Scientist: The target is a DUF427 domain-containing protein from Bradymonadales.

Target sequence: MSLHTSPSQESIWEYPTPPALEPNRRHIRVLVGRTAVADSTRTLRLVHTGHPPHYYIPPEDVRLDLLQSSSHCSFCEWKGVATYFDLRLGSTLIEAAAWTYLRPPRNFQALRDYIAFFPHKVDRCLVDHMSVSPEAQPERGGWITPDLVGPFR

Starting minibinder: MEELIRELKRRFGIDVVPVRDKNGELRYELYMAKDGEVIYLGSYPEKDMRRVLKRLLEYMEDLERQ

This is the structural model for those sequences.
Amino acid sequence: MSLHTSPSQESIWEYPTPPALEPNRRHIRVLVGRTAVADSTRTLRLVHTGHPPHYYIPPEDVRLDLLQSSSHCSFCEWKGVATYFDLRLGSTLIEAAAWTYLRPPRNFQALRDYIAFFPHKVDRCLVDHMSVSPEAQPERGGWITPDLVGPFR
Amino acid sequence: MEELIRELKRRFGIDVVPVRDKNGELRYELYMAKDGEVIYLGSYPEKDMRRVLKRLLEYMEDLERQ
Repeated sequence: MSLHTSPSQESIWEYPTPPALEPNRRHIRVLVGRTAVADSTRTLRLVHTGHPPHYYIPPEDVRLDLLQSSSHCSFCEWKGVATYFDLRLGSTLIEAAAWTYLRPPRNFQALRDYIAFFPHKVDRCLVDHMSVSPEAQPERGGWITPDLVGPFR
Repeated sequence: MEELIRELKRRFGIDVVPVRDKNGELRYELYMAKDGEVIYLGSYPEKDMRRVLKRLLEYMEDLERQ
């Protein structure tokens, strides 16, 4: 019946404010078609009250040859100005598929140059074997996995 | 908050533009003038704007010191 080992349940409402970065050793993959655009076991996980996590991937674990700088920016009150990358696979261009913080504030210095991806812009994001769903407002970029408890915004 | 808006404009070329979203709710869009171009920095709900502007000012001041 309920004899399975319950997966860990993690409430996004128990995450901290201000947001925190934590090391993550779970296997992060970002896939477009048959291409792994990112593949890492050494990401930083950003958690913030009421938001699904972001996974920030070291540039060494990202196919940087597929990324092109975009003119788009945005300001995050915690992490500073984000800059964006388009993702190019052959003749296909996916605009603003990923972002980075080139000059994060001191409290988030560990994020510098790490790259995060929008799950709605790529074919599949995985945390270990868990498939990621985008948020209802997918431009927020959070990674919803089955072990997370909402409510989700 | 008027003083924060004026300081951001004067020192960093940042404009704060009120807009209405599809639900009629007031939001503010942030733009930065740099090297003859206008760069969009995002859109924020009215309830967050004082906090966002204060932190934007602090961030820009930190970059200025680097």

Colleague: The structures and the direction of every binding change are computed predictions, unconfirmed by measurement.

Scientist: What happens when the binder takes L56->A and L63->Y together?

Colleague: The pair is predicted to impair binding. In the binder's second helix, L56 rests against target F75 and L63 against target R103. With both swapped, no reliable bound arrangement emerges. Alanine may leave a gap and tyrosine may crowd its neighbours, but their effects cannot be separated. The starting design remains the incumbent.

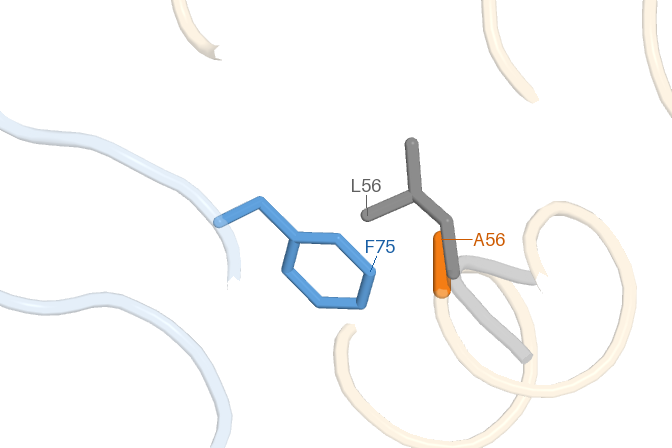
L56->A beside target F75, with the old side chain gray, the new one orange and target residues blue. Each close-up shows one of several predicted models, with close polar atoms joined by dashes; the text goes by what most predictions agree on, which may be fewer bonds.

Scientist: And Y40->F, in the binder's third strand?

Colleague: The predicted effect is neutral. Either ring only grazes target C73, so the tyrosine hydroxyl seems to contribute little. Y40 stays.

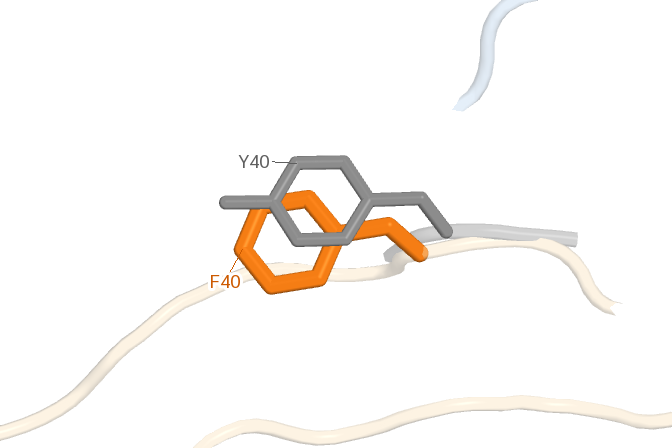
Y40->F, with no target residue near enough to draw.

Scientist: What about Y44->W, along the same strand?

Colleague: That is a predicted gain, and it makes a new incumbent. Tyrosine hydrogen-bonds to the backbone of target F75, whereas tryptophan packs against that residue. Its broader ring probably buries enough nonpolar surface to outweigh the lost bond.

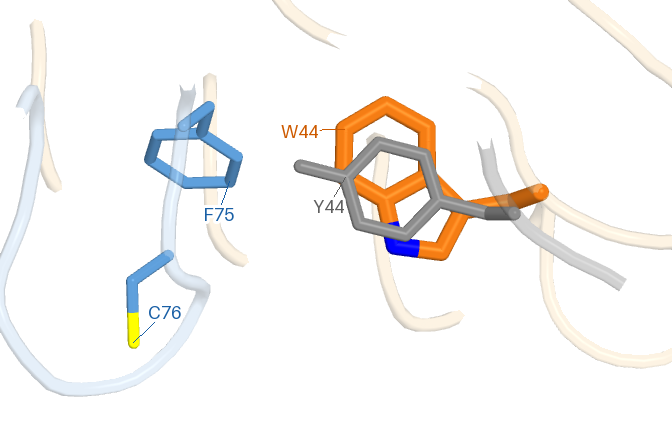
Y44->W with target F75 and C76.

Scientist: Does reversing a charge with E37->K matter?

Colleague: Predicted binding is essentially unchanged. Neither side chain at this third-strand position keeps a lasting contact with the target, so the swap is dropped.

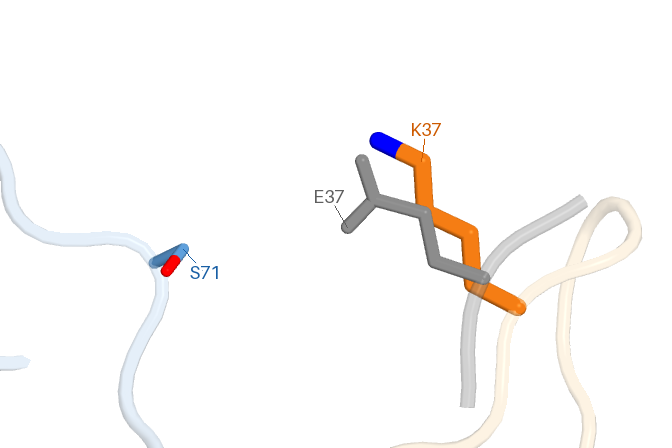
E37->K with target S71.

Scientist: How does a round combining Y40->H and Y59->N go?

Colleague: It brings a large predicted loss. Binder position 40 remains marginal, brushing target C73 and no longer S74. On the second helix, Y59 lies against target F75, G80, V81 and P105 and hydrogen-bonds to the backbone of V81 and R103. Asparagine preserves those bonds but packs only against G80, while binder L63 picks up V81.

Losing the ring's nonpolar coverage is a plausible cause, though histidine may share the blame. Neither swap is kept.

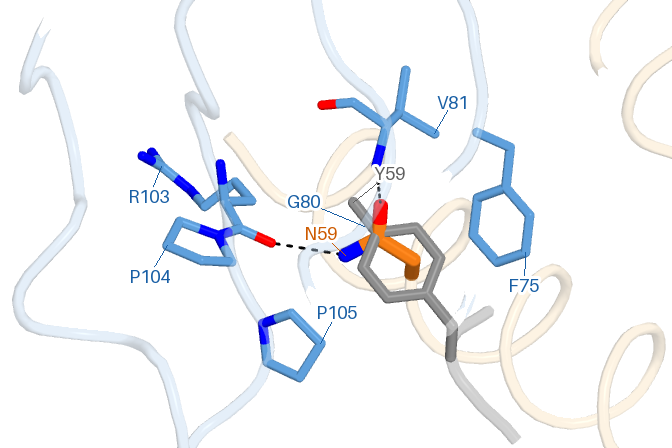
Y59->N with target F75, G80, V81, R103, P104 and P105.

Scientist: What does D62->E do near the end of that helix?

Colleague: It is predicted to improve binding and joins W44 in the incumbent. Aspartate has no stable contact, but glutamate lies against P105 and R106 in a target loop and hydrogen-bonds to the R106 backbone. The charge is the same, so the extra methylene's reach is the likely explanation.

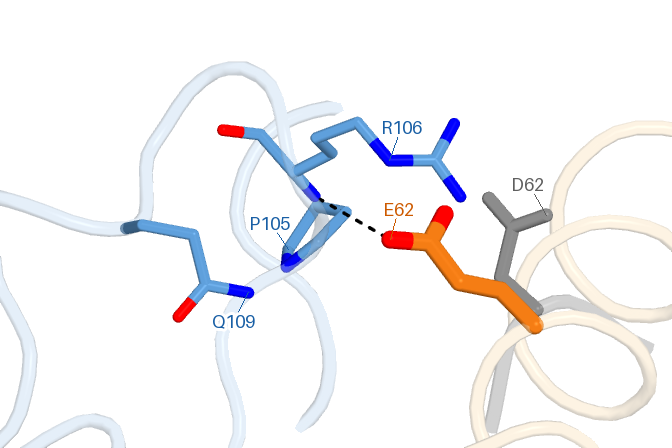
D62->E with target P105, R106 and Q109.

Scientist: And E7->Q, in the binder's first helix?

Colleague: There is no appreciable predicted change. Charged or neutral, this residue makes no sustained contact with the target, and the incumbent keeps E7.

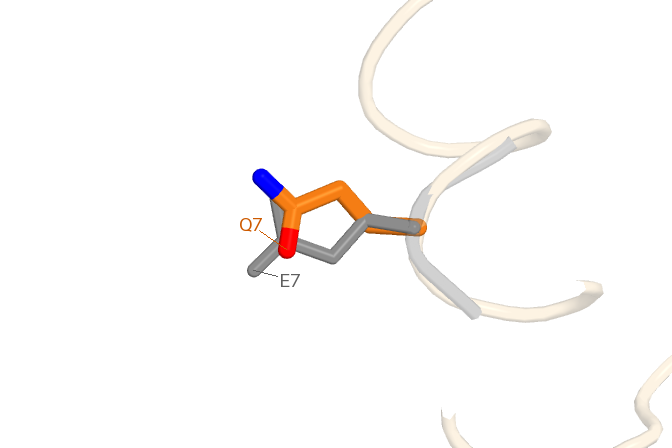
E7->Q, with no target residue within drawing range.

Scientist: How does R51->K fare in the second helix?

Colleague: The predicted effect is negative, so R51 stays. Arginine both packs against target E77 and forms a salt bridge with it, while lysine retains only the bridge. This suggests that positive charge is not the whole story, and that arginine's length and flat guanidinium group fit better here.

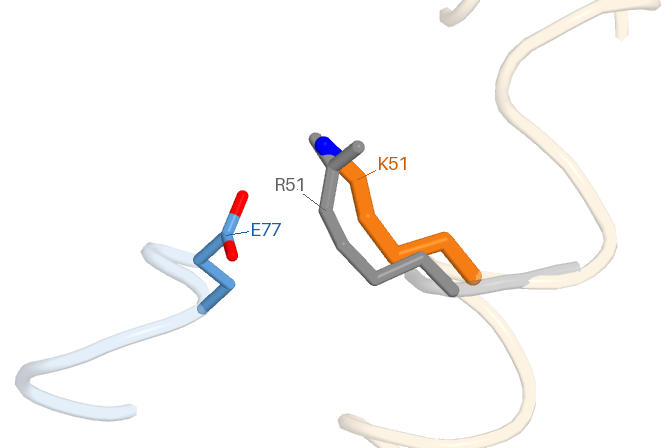
R51->K with target E77.

Scientist: Suppose the binder takes R55->D and E62->F.

Colleague: Together they are predicted to impair binding severely, and both are discarded. Binder R55 leans on target E77 and W78 and forms a salt bridge with E77, while binder E62 holds the loop at P105 and R106.

The variant has no dependable modelled placement, so its contacts are unknown. Aspartate could repel E77, and phenylalanine's ring cannot replace glutamate's hydrogen bond. Either or both could be responsible.

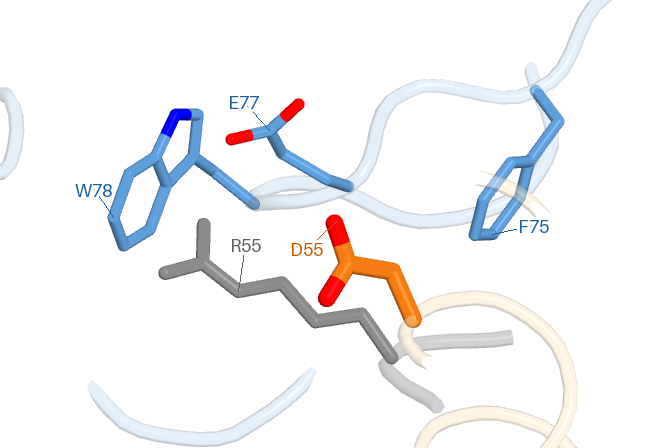
R55->D with target F75, E77 and W78.

Scientist: What about R55->K alone?

Colleague: Predicted binding holds about level. Lysine still packs against target E77, but gives up the salt bridge and the W78 contact. The contacts do not explain why that costs so little, although keeping a long, positive side chain near E77 may be enough. The incumbent retains arginine.

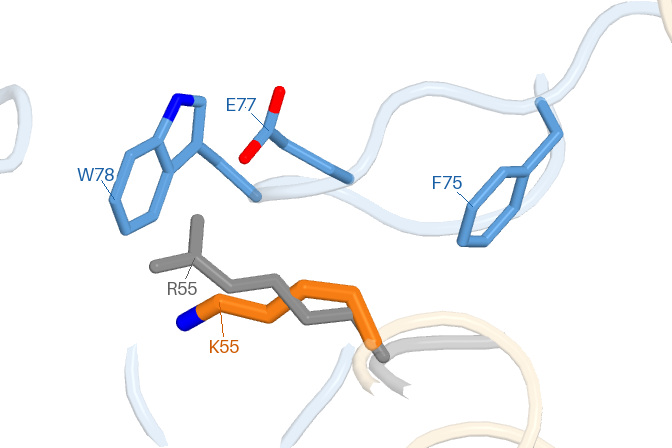
R55->K with target F75, E77 and W78.

Scientist: And the neighbouring swap, L56->V?

Colleague: A predicted loss, so leucine stays. Valine still touches target F75, but binder V52 loses its own contact with that ring. A shorter side chain may loosen the nonpolar cluster around F75, and beta-branched valine is also less suited to a helix. The size argument would fit the earlier alanine variant, though that carried a second swap.

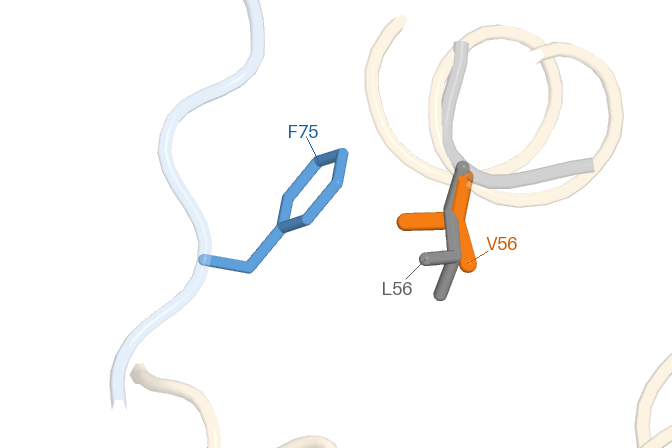
L56->V with target F75.

Scientist: What comes of M32->W together with I39->L?

Colleague: The pair is predicted to improve binding, and both enter the incumbent. In the binder's second strand, M32 has no steady partner, whereas tryptophan reaches target V81. In the third strand, leucine packs against target C73 as isoleucine does. Binder L41 also gains packing against target F75.

Fuller coverage of the target's nonpolar strand residues may be the reason, but neither swap can be credited separately.

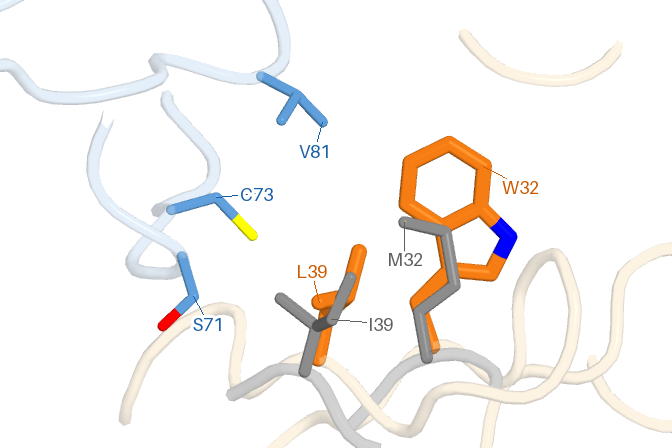
I39->L and M32->W with target S71, C73 and V81.

Scientist: How does Y40->F behave on this incumbent?

Colleague: Once again the predicted effect is neutral. Both rings merely skim target C73 and S74, and the hydroxyl still appears dispensable. Tyrosine is retained.

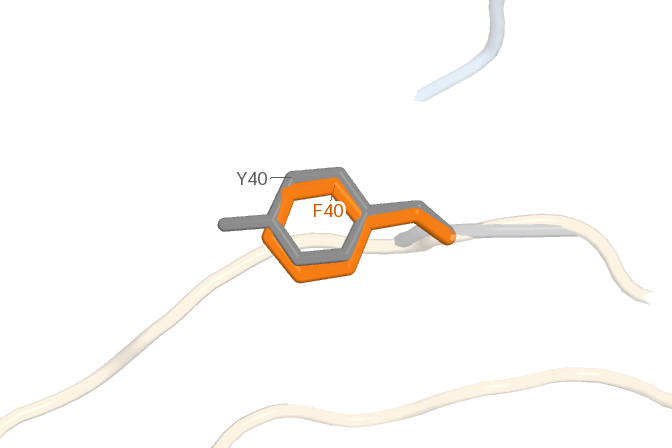
Y40->F, with no target residue close enough to show.

Scientist: And Y40->D?

Colleague: That swap is predicted to impair binding and is set aside. Aspartate skims the same target residues, C73 and S74, so the contacts offer no explanation. It is generally a poor strand former, and tyrosine or phenylalanine may support the binder's sheet better. That would also be compatible with the loss in the round containing histidine.

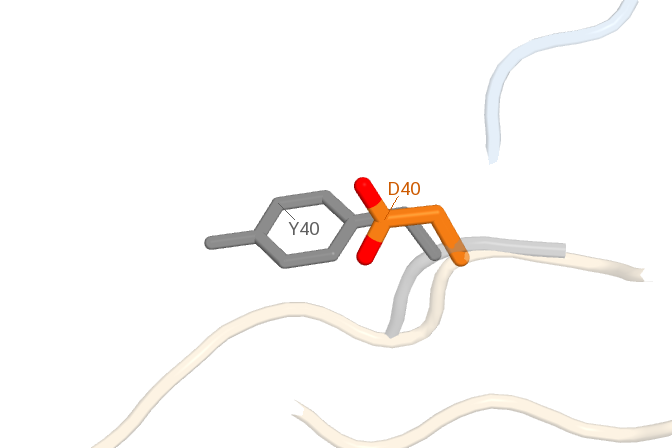
Y40->D, with no target residue near enough to appear.

Scientist: What happens with L41->F plus R55->L?

Colleague: The predicted effect is strongly negative, and the incumbent stands. Binder L41 pairs with target F75 through a backbone-to-backbone hydrogen bond and also packs against it. Binder R55 supplies a salt bridge to target E77 and packing on E77 and W78.

After the swaps, no trustworthy complex is obtained. Phenylalanine might crowd the strand pairing, and leucine removes the positive charge that lysine preserved, but this round cannot apportion the loss.

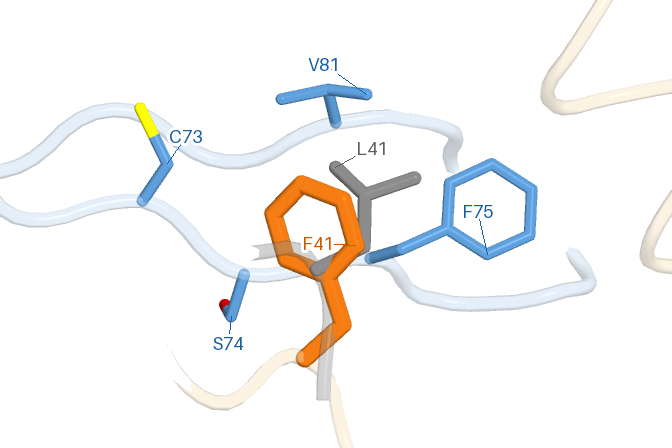
L41->F with target C73, S74, F75 and V81.

Scientist: What about V52->I, in the second helix?

Colleague: It gives a predicted gain and is carried forward. Valine packs against target F75, and isoleucine reaches E77 as well. Binder L41 gives up its packing on F75, so there is a trade, but the added carbon probably fills the space between F75 and E77 more snugly.

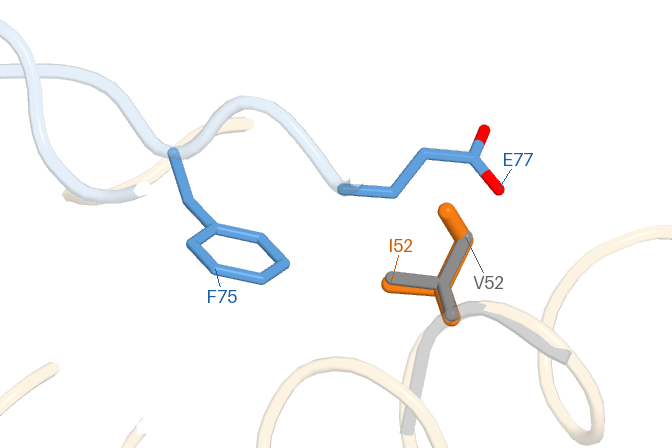
V52->I with target F75 and E77.

Scientist: And E62->R?

Colleague: Binding is predicted to suffer, so glutamate stays. It packs against target P105 and R106 and bonds to the R106 backbone, whereas arginine only brushes R106. Binder L63 also loses its backbone hydrogen bond to target R103.

A positive side chain may be unwelcome beside these arginines. Since aspartate also does less well, the position seems to need both reach and a hydrogen-bond acceptor.

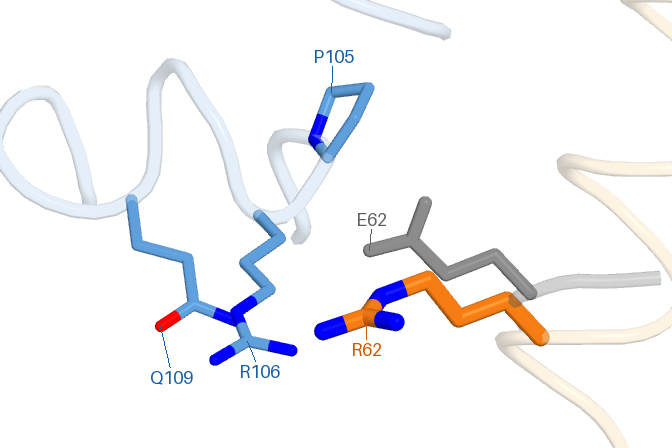
E62->R with target P105, R106 and Q109.

Scientist: Which design comes out best overall?

Colleague: The one carrying M32->W, I39->L, Y44->W, V52->I and D62->E. It shows a large predicted gain over the start, and its interface is modelled with confidence.

Final minibinder: MEELIRELKRRFGIDVVPVRDKNGELRYELYWAKDGEVLYLGSWPEKDMRRILKRLLEYMEELERQ

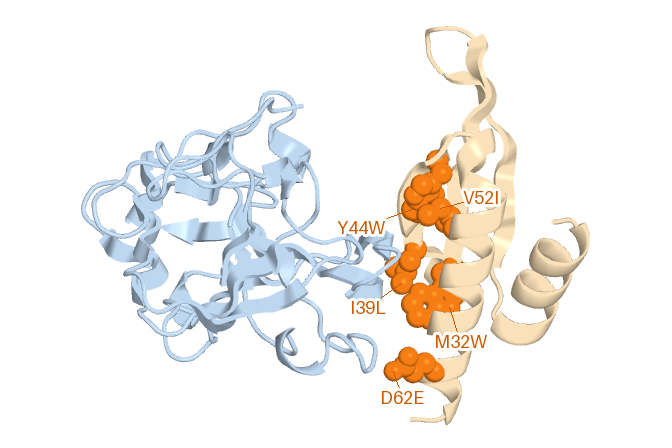
The whole final complex, with the target pale blue, the binder pale orange and side chains that differ from the start as orange spheres.

Scientist: So what does this target want from a binder?

Colleague: The predictions favor nonpolar packing around target F75, supplied by binder W44, I52, L56 and Y59. Alongside it, binder L41 pairs with the F75 backbone and L39 covers target C73. Binder W32 arrives with L39, but its contact with target V81 is not evident in the final model.

Target E77 favors long, positive partners: arginine at binder position 51, and arginine or lysine at 55. Around target R103 to R106, the predictions favor binder Y59 for its ring and backbone bonding, and E62 for its reach and acceptor group. Binder L63 and Q66 add hydrogen bonds to target R103.

They argue against shrinking binder L56, putting lysine at 51, placing aspartate or arginine at 62, or replacing the ring at 40 with aspartate. Shrinking Y59, enlarging L41 or L63, and removing the positive charge at 55 also look risky, though that evidence comes only from paired swaps.